# Designing a nanobody against an N-acetyltransferase domain-containing protein

The target, an N-acetyltransferase domain-containing protein: MKTYEFKHNIPTLEEYKYLCDSVGWSNYMNFEVAETSLKNSIHCITVKDNEQIIGMGRIVGDGSIYFYIQDIVVHPEYQKHGIGKEIMHRLVAYLHENAPDKAFVGLFASQDKESFYEKFDFKDYSPNMTGMFTVISK

The starting nanobody, numbered sequentially: QVQLQESGGGLVQAGGSLRLSCAASGNTSSIGAMGWYRQAPGKEREFVAGIGDIFFELADSVKGRFTISRDNAKNTVYLQMNSLKPEDTAVYYCAATDETYTKTYWGQGTQVTVSS

This is the structural model for those sequences.
């Protein structure tokens, strides 16, 4: 079985662009501010195959009360090999070790991905609470 | 329960090599990852290397010098230590964790001493 190197660091801007491009996110991401965004991560996992980035995931937030899991991406050629599951295990392990009691951890799940995140104890609280978002347009 | 048996420690000159082995027995199907930690006198135990079904990880202090590998048929993990330095002197502990990362099993430790 092939193994991949997992590291607890942020990707470079070029690595981030590469991953975003690979999954069709590039038109939705503001890469002019991405380097600052990545540096402000609470925690980040990168995954490489022979020095080529093939996946990432991160936690953003205030480091105390509010945490959000974002940018879980695995390059399409490497999907369905358990990489996303291992990224989530490491992010959740980080939260259990480092987040204060009663920390709120949220995420948005793509359609049909709810059961994947439920394995990590994330719950859909509809209709008692509904996730909402907007995108600032200028 | 999982039992871990380490071997391969010893005394070696700086620049030399050692290979540590850790064989797992018992309920080995529950193991999600195996790896190595080390503890030098007066210091906290620190992570060295880990390996699972689809991942490996090396501490920055040993990257380029140490390699981790496994033999699934023997339920054994190896730590190949090259270009050893006096600061690598420590007791090296094998560790195994379950698939949920909630239970850790430890070996007894094996001494590695690197002389100048």
């Amino acid at each position: 079985m092939k193994t991949y190197e997992f590291k607890h660091n942020i990707p470079t801007l070029e690595e981030y662009k590469y991953l975003c491009d690979s999954v069709g996110w590039s038109n939705y991401m503001n890469f002019e501010v991405a380097e600052t965004s990545l540096k402000n991560s609470i925690h980040c996992i990168t995954v490489k195959d022979n020095e080529q980035i093939i996946g990432m995931g991160r936690i953003v937030g205030d480091g105390s009360i509010y945490f959000y899991i974002q940018d879980i991406v695995v390059h399409p050629e490497y999907q369905k090999h358990g990489i996303g599951k291992e990224i989530m295990h490491r992010l959740v392990a980080y939260l259990h070790e480092n987040a204060p009691d009663k920390a709120f951890v949220g995420l948005f799940a793509s359609q049909d991905k709810e059961s994947f995140y439920e394995k990590f104890d994330f719950k859909d609280y509809s209709p008692n609470m509904t996730g909402m978002f907007t995108v600032i347009s200028k | 329960q999982v039992q871990l048996q380490e071997s391969g420690g010893g005394l070696v000159q700086a620049g030399g090599s050692l290979r540590l082995s850790c064989a797992a027995s018992g309920n080995t199907s529950s193991i999600g990852a195996m790896g190595w930690y080390r503890q030098a006198p007066g210091k906290e135990r620190e992570f060295v290397a880990g390996i699972g079904d689809i991942f490996f990880e090396l501490a920055d202090s040993v990257k380029g010098r140490f390699t981790i590998s496994r033999d699934n048929a023997k339920n054994t993990v190896y730590l190949q230590m090259n270009s050893l330095k006096p600061e690598d002197t420590a007791v090296y502990y094998c560790a195994a964790t379950d698939e949920t990362y909630t239970k850790t099993y430890w070996g007894q430790g094996t001494q590695v001493t690197v002389s100048s």

Every structure and binding outcome here is a computed prediction, not a measurement.

## Asp53Ile/Phe55Ile

Should we expect Asp53Ile/Phe55Ile to leave binding intact, or change it? Change it, for the worse, the prediction says. In the binder's CDR2, Asp53 only grazes the target's first residues, while Phe55 packs against target Phe6, Glu86 and Arg90. The variant has no reliable pose. Isoleucine may fill the ring's space poorly, though either replacement could be responsible. The starting design remains the template.

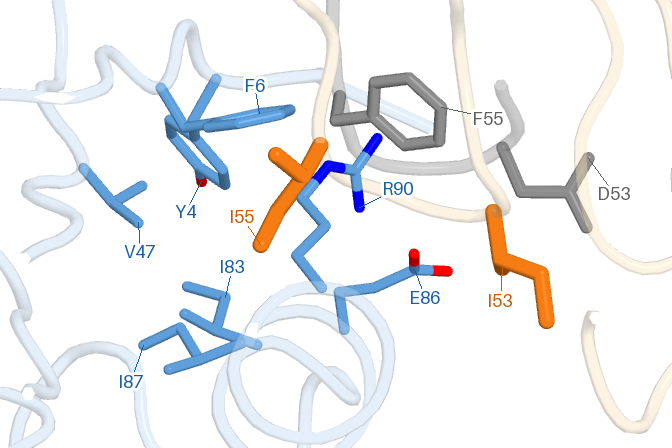
Asp53Ile/Phe55Ile near target Phe6, Glu86 and Arg90, with old side chains gray, new ones orange and target residues blue. Here and below, any dashes link polar atoms that lie close in one sampled model; some don't hold up in repeat predictions, and the text doesn't count them.

## Phe56Asn/Tyr101Phe

Is Phe56Asn/Tyr101Phe worse at binding than the template? No, they are predicted to be comparable. Binder Phe56 lies along target Thr3, Tyr4 and Glu5, making backbone hydrogen bonds with Tyr4 and Phe6; asparagine merely brushes Thr3. In CDR3, Phe101 trades a hydrogen bond to target Glu86 for packing on His89. Binder Asp60 loses its salt bridge to Lys7, while binder Glu99 gains one to Lys85. Gains may offset losses, and the template stays.

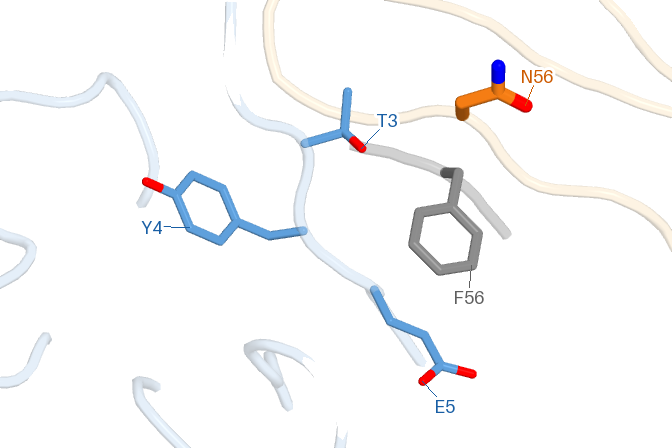
Phe56Asn beside target Thr3, Tyr4 and Glu5.

## Gly52Tyr

Would Gly52Tyr make a stronger or a weaker candidate? Weaker, by prediction. Gly52 in CDR2 lightly touches target Thr3, and tyrosine leaves the complex without a dependable pose. Perhaps the ring lacks room, or the loop needs glycine's flexibility. Glycine stays.

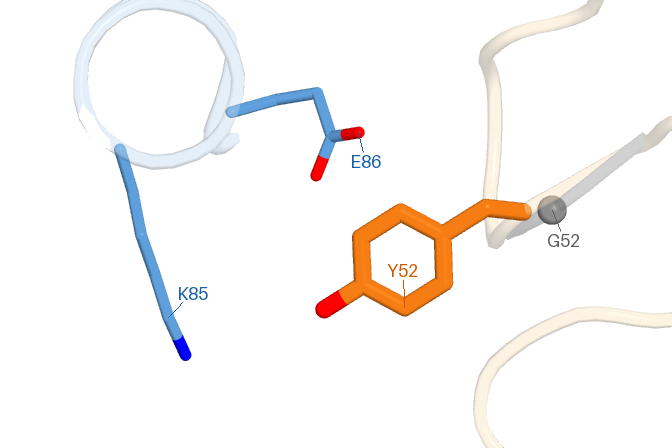
Gly52Tyr with target Lys85 and Glu86.

## Thr102Tyr

Is predicted binding diminished by Thr102Tyr? Yes, it is. Thr102 in CDR3 has no steady contact with the target, and the variant cannot be placed with confidence, so contacts do not explain the loss. The template is unchanged.

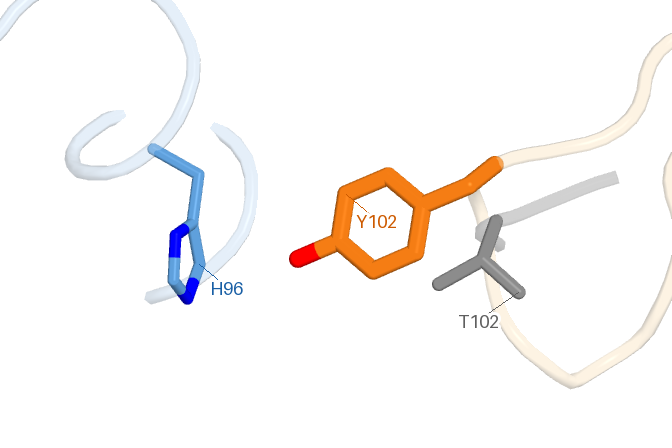
Thr102Tyr near target His96.

## Phe56Trp/Tyr101Ala

Should Phe56Trp/Tyr101Ala preserve binding, or alter it? The model expects a change for the worse. A larger ring replaces the one lying along the target's strand, and alanine cannot make Tyr101's hydrogen bond to target Glu86. With no trustworthy pose, neither replacement can be singled out, and both are dropped.

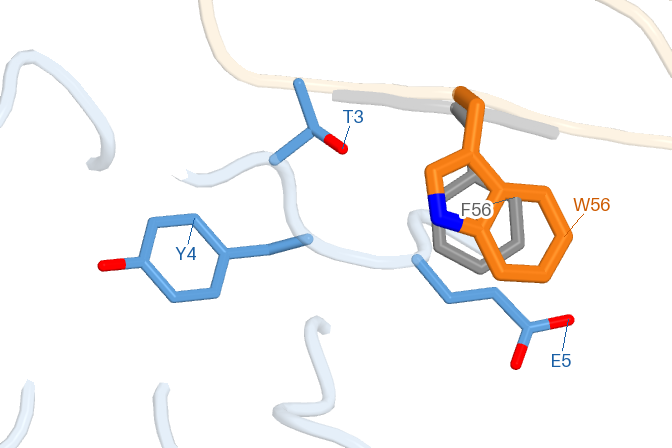
Phe56Trp beside target Thr3, Tyr4 and Glu5.

## Phe55Tyr/Thr102Tyr

Does Phe55Tyr/Thr102Tyr bind worse than the template? No, it is predicted to bind better. Tyr55 keeps the packing on target Phe6, Glu86 and Arg90. Tyr102 now reaches the target's helix, hydrogen-bonding to His89 and packing against His89, Val92, Ala93 and His96. Binder Glu57 loses its salt bridge to Arg90, and Tyr101 its bond to Glu86.

Since Thr102Tyr alone fares worse, its new contacts seem to depend on having tyrosine at position 55. The pair becomes the template.

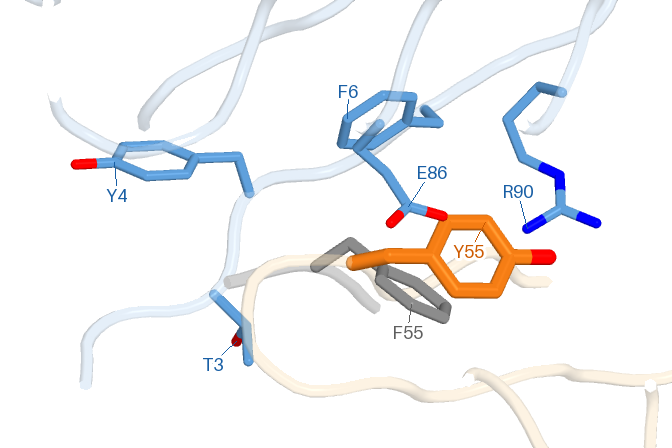
Phe55Tyr among target Phe6, Glu86 and Arg90.

## Asp53Met/Tyr55Asp/Phe56Tyr

Is Asp53Met/Tyr55Asp/Phe56Tyr a stronger or a weaker candidate? Far weaker, the computation suggests, and no convincing pose emerges. Asp55 would remove a packed ring and bring negative charge near target Glu86. That is a plausible cause, but Met53 at the margin and Tyr56 along the strand may contribute. None is kept.

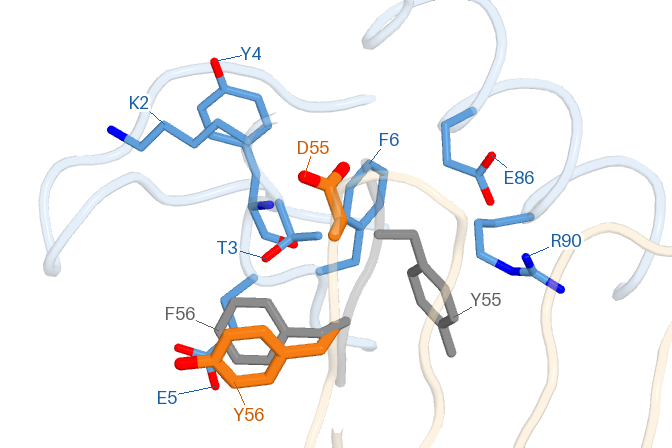
Tyr55Asp and Phe56Tyr laid onto the template's pose, near target Tyr4, Phe6, Glu86 and Arg90.

## Glu99Tyr

Does Glu99Tyr diminish binding? No, predicted binding is greatly enhanced. Glu99 in CDR3 packs on and hydrogen-bonds to target His89, but sits close to the like charge of target Glu86. Tyrosine hydrogen-bonds to Glu86 and Arg90 and packs against Glu86 and His89. The gain probably comes from exchanging repulsion for a neutral ring whose hydroxyl can both donate and accept hydrogen bonds. This is the new template.

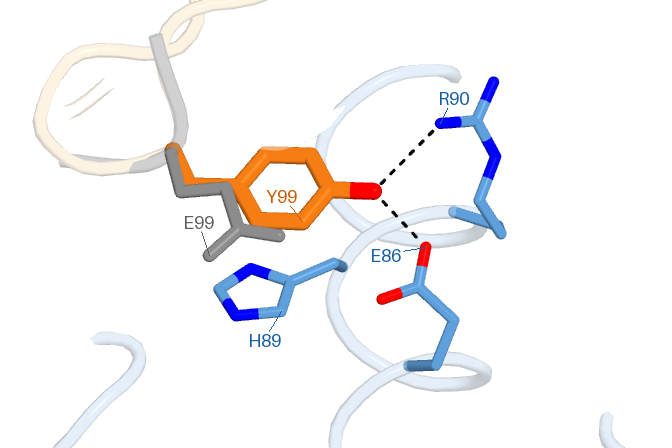
Glu99Tyr against target Glu86, His89 and Arg90.

## Asp53Tyr/Tyr99Leu

Can we expect binding to stay intact with Asp53Tyr/Tyr99Leu? No, it is predicted to change much for the worse, leaving the pose uncertain. Leucine cannot reproduce Tyr99's hydrogen bonds to target Glu86 and Arg90, while Tyr53 adds bulk near the target's N-terminus. Either could matter, and the template stands.

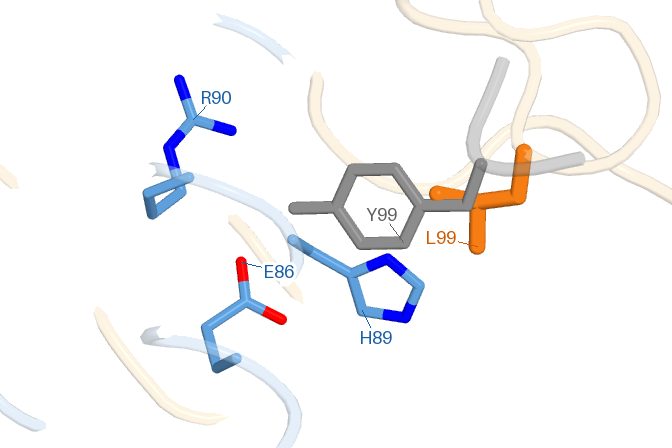
Tyr99Leu laid onto the template's pose, with target Glu86, His89 and Arg90.

## Phe56Asp/Tyr99Asp

Is Phe56Asp/Tyr99Asp a worse binder than the template? Yes, far worse in the model, which finds no secure pose. Both packed rings give way to short acids, one near target Glu5 and the other near target Glu86. Lost packing and charge repulsion are likely explanations, though the replacements cannot be judged separately. Both are discarded.

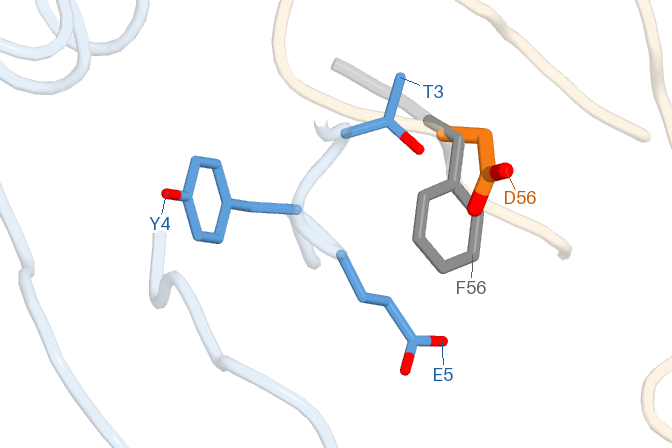
Phe56Asp laid onto the template's pose, beside target Thr3, Tyr4 and Glu5.

## Ile54Lys

Would Ile54Lys strengthen or weaken the candidate? It is predicted to weaken it greatly. Ile54 in CDR2 makes a backbone hydrogen bond with target Tyr4 and packs against Gly82, Ile83 and Glu86. Lysine yields no reliable pose despite the nearby acid, suggesting that this spot prefers a compact nonpolar side chain to a long charged one. Isoleucine stays.

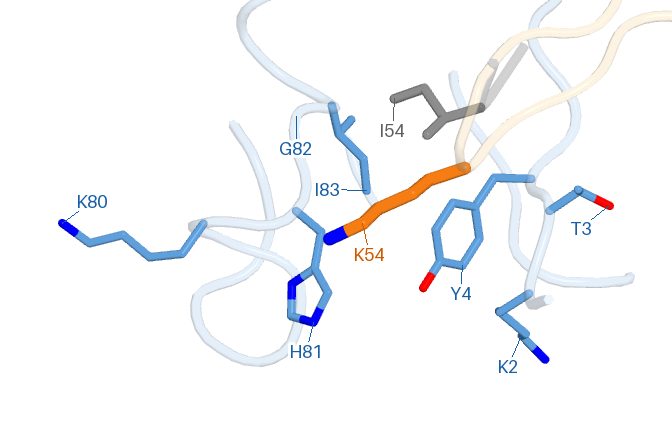
Ile54Lys near target Tyr4, Gly82 and Ile83.

## Ala33Ser/Ile54Val

Is binding diminished with Ala33Ser/Ile54Val? No, the prediction has it enhanced. Ser33 in CDR1 only skims target Arg90, as alanine does. Val54 keeps the backbone bond to Tyr4 and the packing on Glu86, and rests against Met1 instead of Gly82 and Ile83. The smaller side chain may seat the loop better, but the contacts do not settle which replacement helps. Both enter the template.

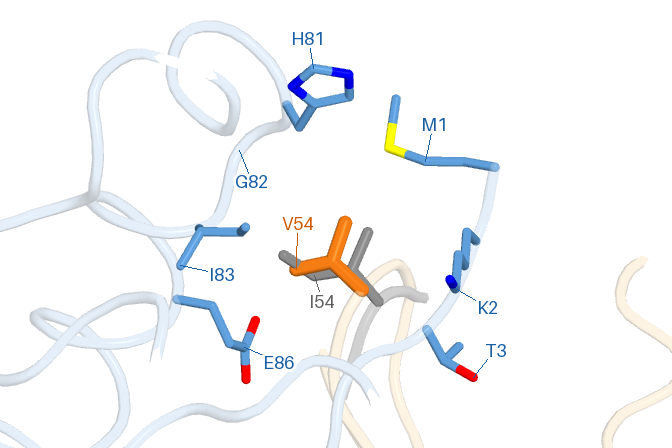
Ile54Val with target Met1, Gly82, Ile83 and Glu86.

## Tyr55Phe/Thr100Asp

Should Tyr55Phe/Thr100Asp leave binding as it is, or shift it? A large shift for the worse is predicted. In this template Tyr55 also hydrogen-bonds to target Arg90; phenylalanine keeps the packing but loses that bond. CDR3 position 100 has no steady target contact before or after. The missing hydroxyl is a natural suspect, although Asp100 could disturb the loop or add unfavorable charge. Neither is adopted.

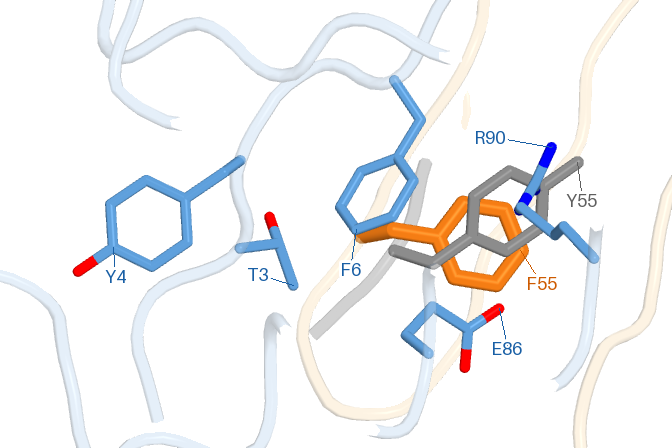
Tyr55Phe among target Phe6, Glu86 and Arg90.

## Thr28Ile/Asp53Glu/Thr97Leu

Is Thr28Ile/Asp53Glu/Thr97Leu worse at binding than the template? No, it is computed to be better. CDR1 position 28 remains without steady contact. The longer Glu53 packs on target Met1, which aspartate only grazes, and Leu97 in CDR3 comes just within reach of target Arg90 and Ala93. Binder Ser33 also gains a hydrogen bond to Arg90. These small gains may add up, and the replacements pass into the template together.

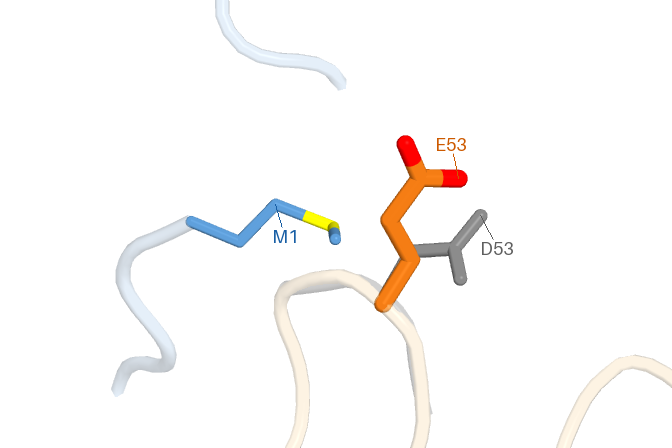
Asp53Glu beside target Met1.

## Leu97Ile/Tyr101Arg

Would Leu97Ile/Tyr101Arg be a stronger or a weaker candidate? Weaker, according to the prediction. Ile97 still brushes target Arg90 but no longer Ala93, and Arg101 grazes His96 just as tyrosine does. Such small differences do not explain the decline. The template is retained.

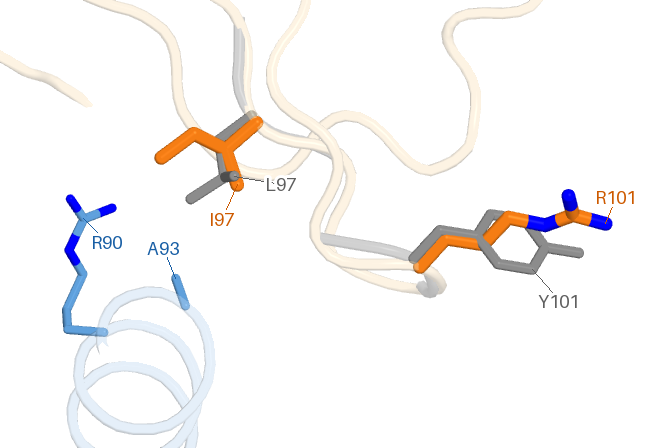
Leu97Ile/Tyr101Arg with target Arg90 and Ala93.

## What this target wants from a binder

The best design carries Thr28Ile/Ala33Ser/Asp53Glu/Ile54Val/Phe55Tyr/Thr97Leu/Glu99Tyr/Thr102Tyr. It has a confidently modelled interface and is predicted to bind far better than the start.

Its sequence: QVQLQESGGGLVQAGGSLRLSCAASGNISSIGSMGWYRQAPGKEREFVAGIGEVYFELADSVKGRFTISRDNAKNTVYLQMNSLKPEDTAVYYCAALDYTYYKTYWGQGTQVTVSS

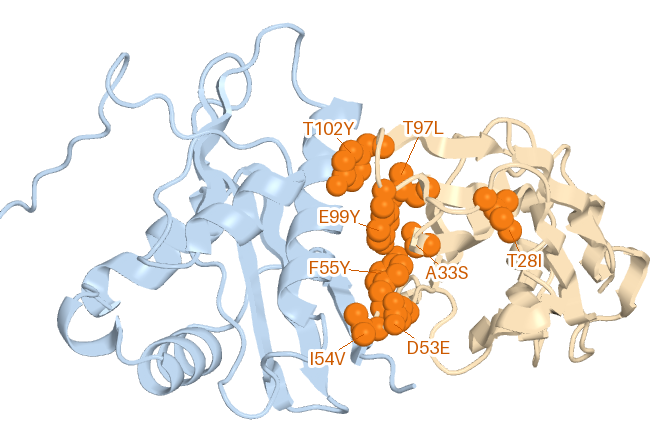
The whole final complex, with the target pale blue, the binder pale orange and side chains that differ from the start as orange spheres.

The predictions favor a binder that grips both the target's N-terminal strand and the helix bearing Glu86, His89 and Arg90. Along the strand, binder Val54 and Phe56 supply backbone hydrogen bonds, while framework Asp60 and Lys63 form salt bridges with target Lys7 and Glu5. Position 54 seems to need a compact nonpolar side chain. Phenylalanine suits position 56, although asparagine is tolerated alongside Phe101.

Against the helix, the predictions favor tyrosines, which combine packing with hydrogen bonding. Binder Tyr99 engages Glu86 and Arg90 and gives the clearest single gain. Tyr55 spans target Phe6 and Arg90, and Tyr102 covers His89, Val92, Ala93 and His96, appearing helpful only in Tyr55's company. Binder Ser33 and Glu53 add peripheral contacts.

The predictions argue against tyrosine at binder position 52, lysine at 54 and an acid at 99, beside target Glu86. Less certainly, since other replacements accompany them, they also disfavor non-aromatic side chains at 55, leucine at 99 and aspartate at 56.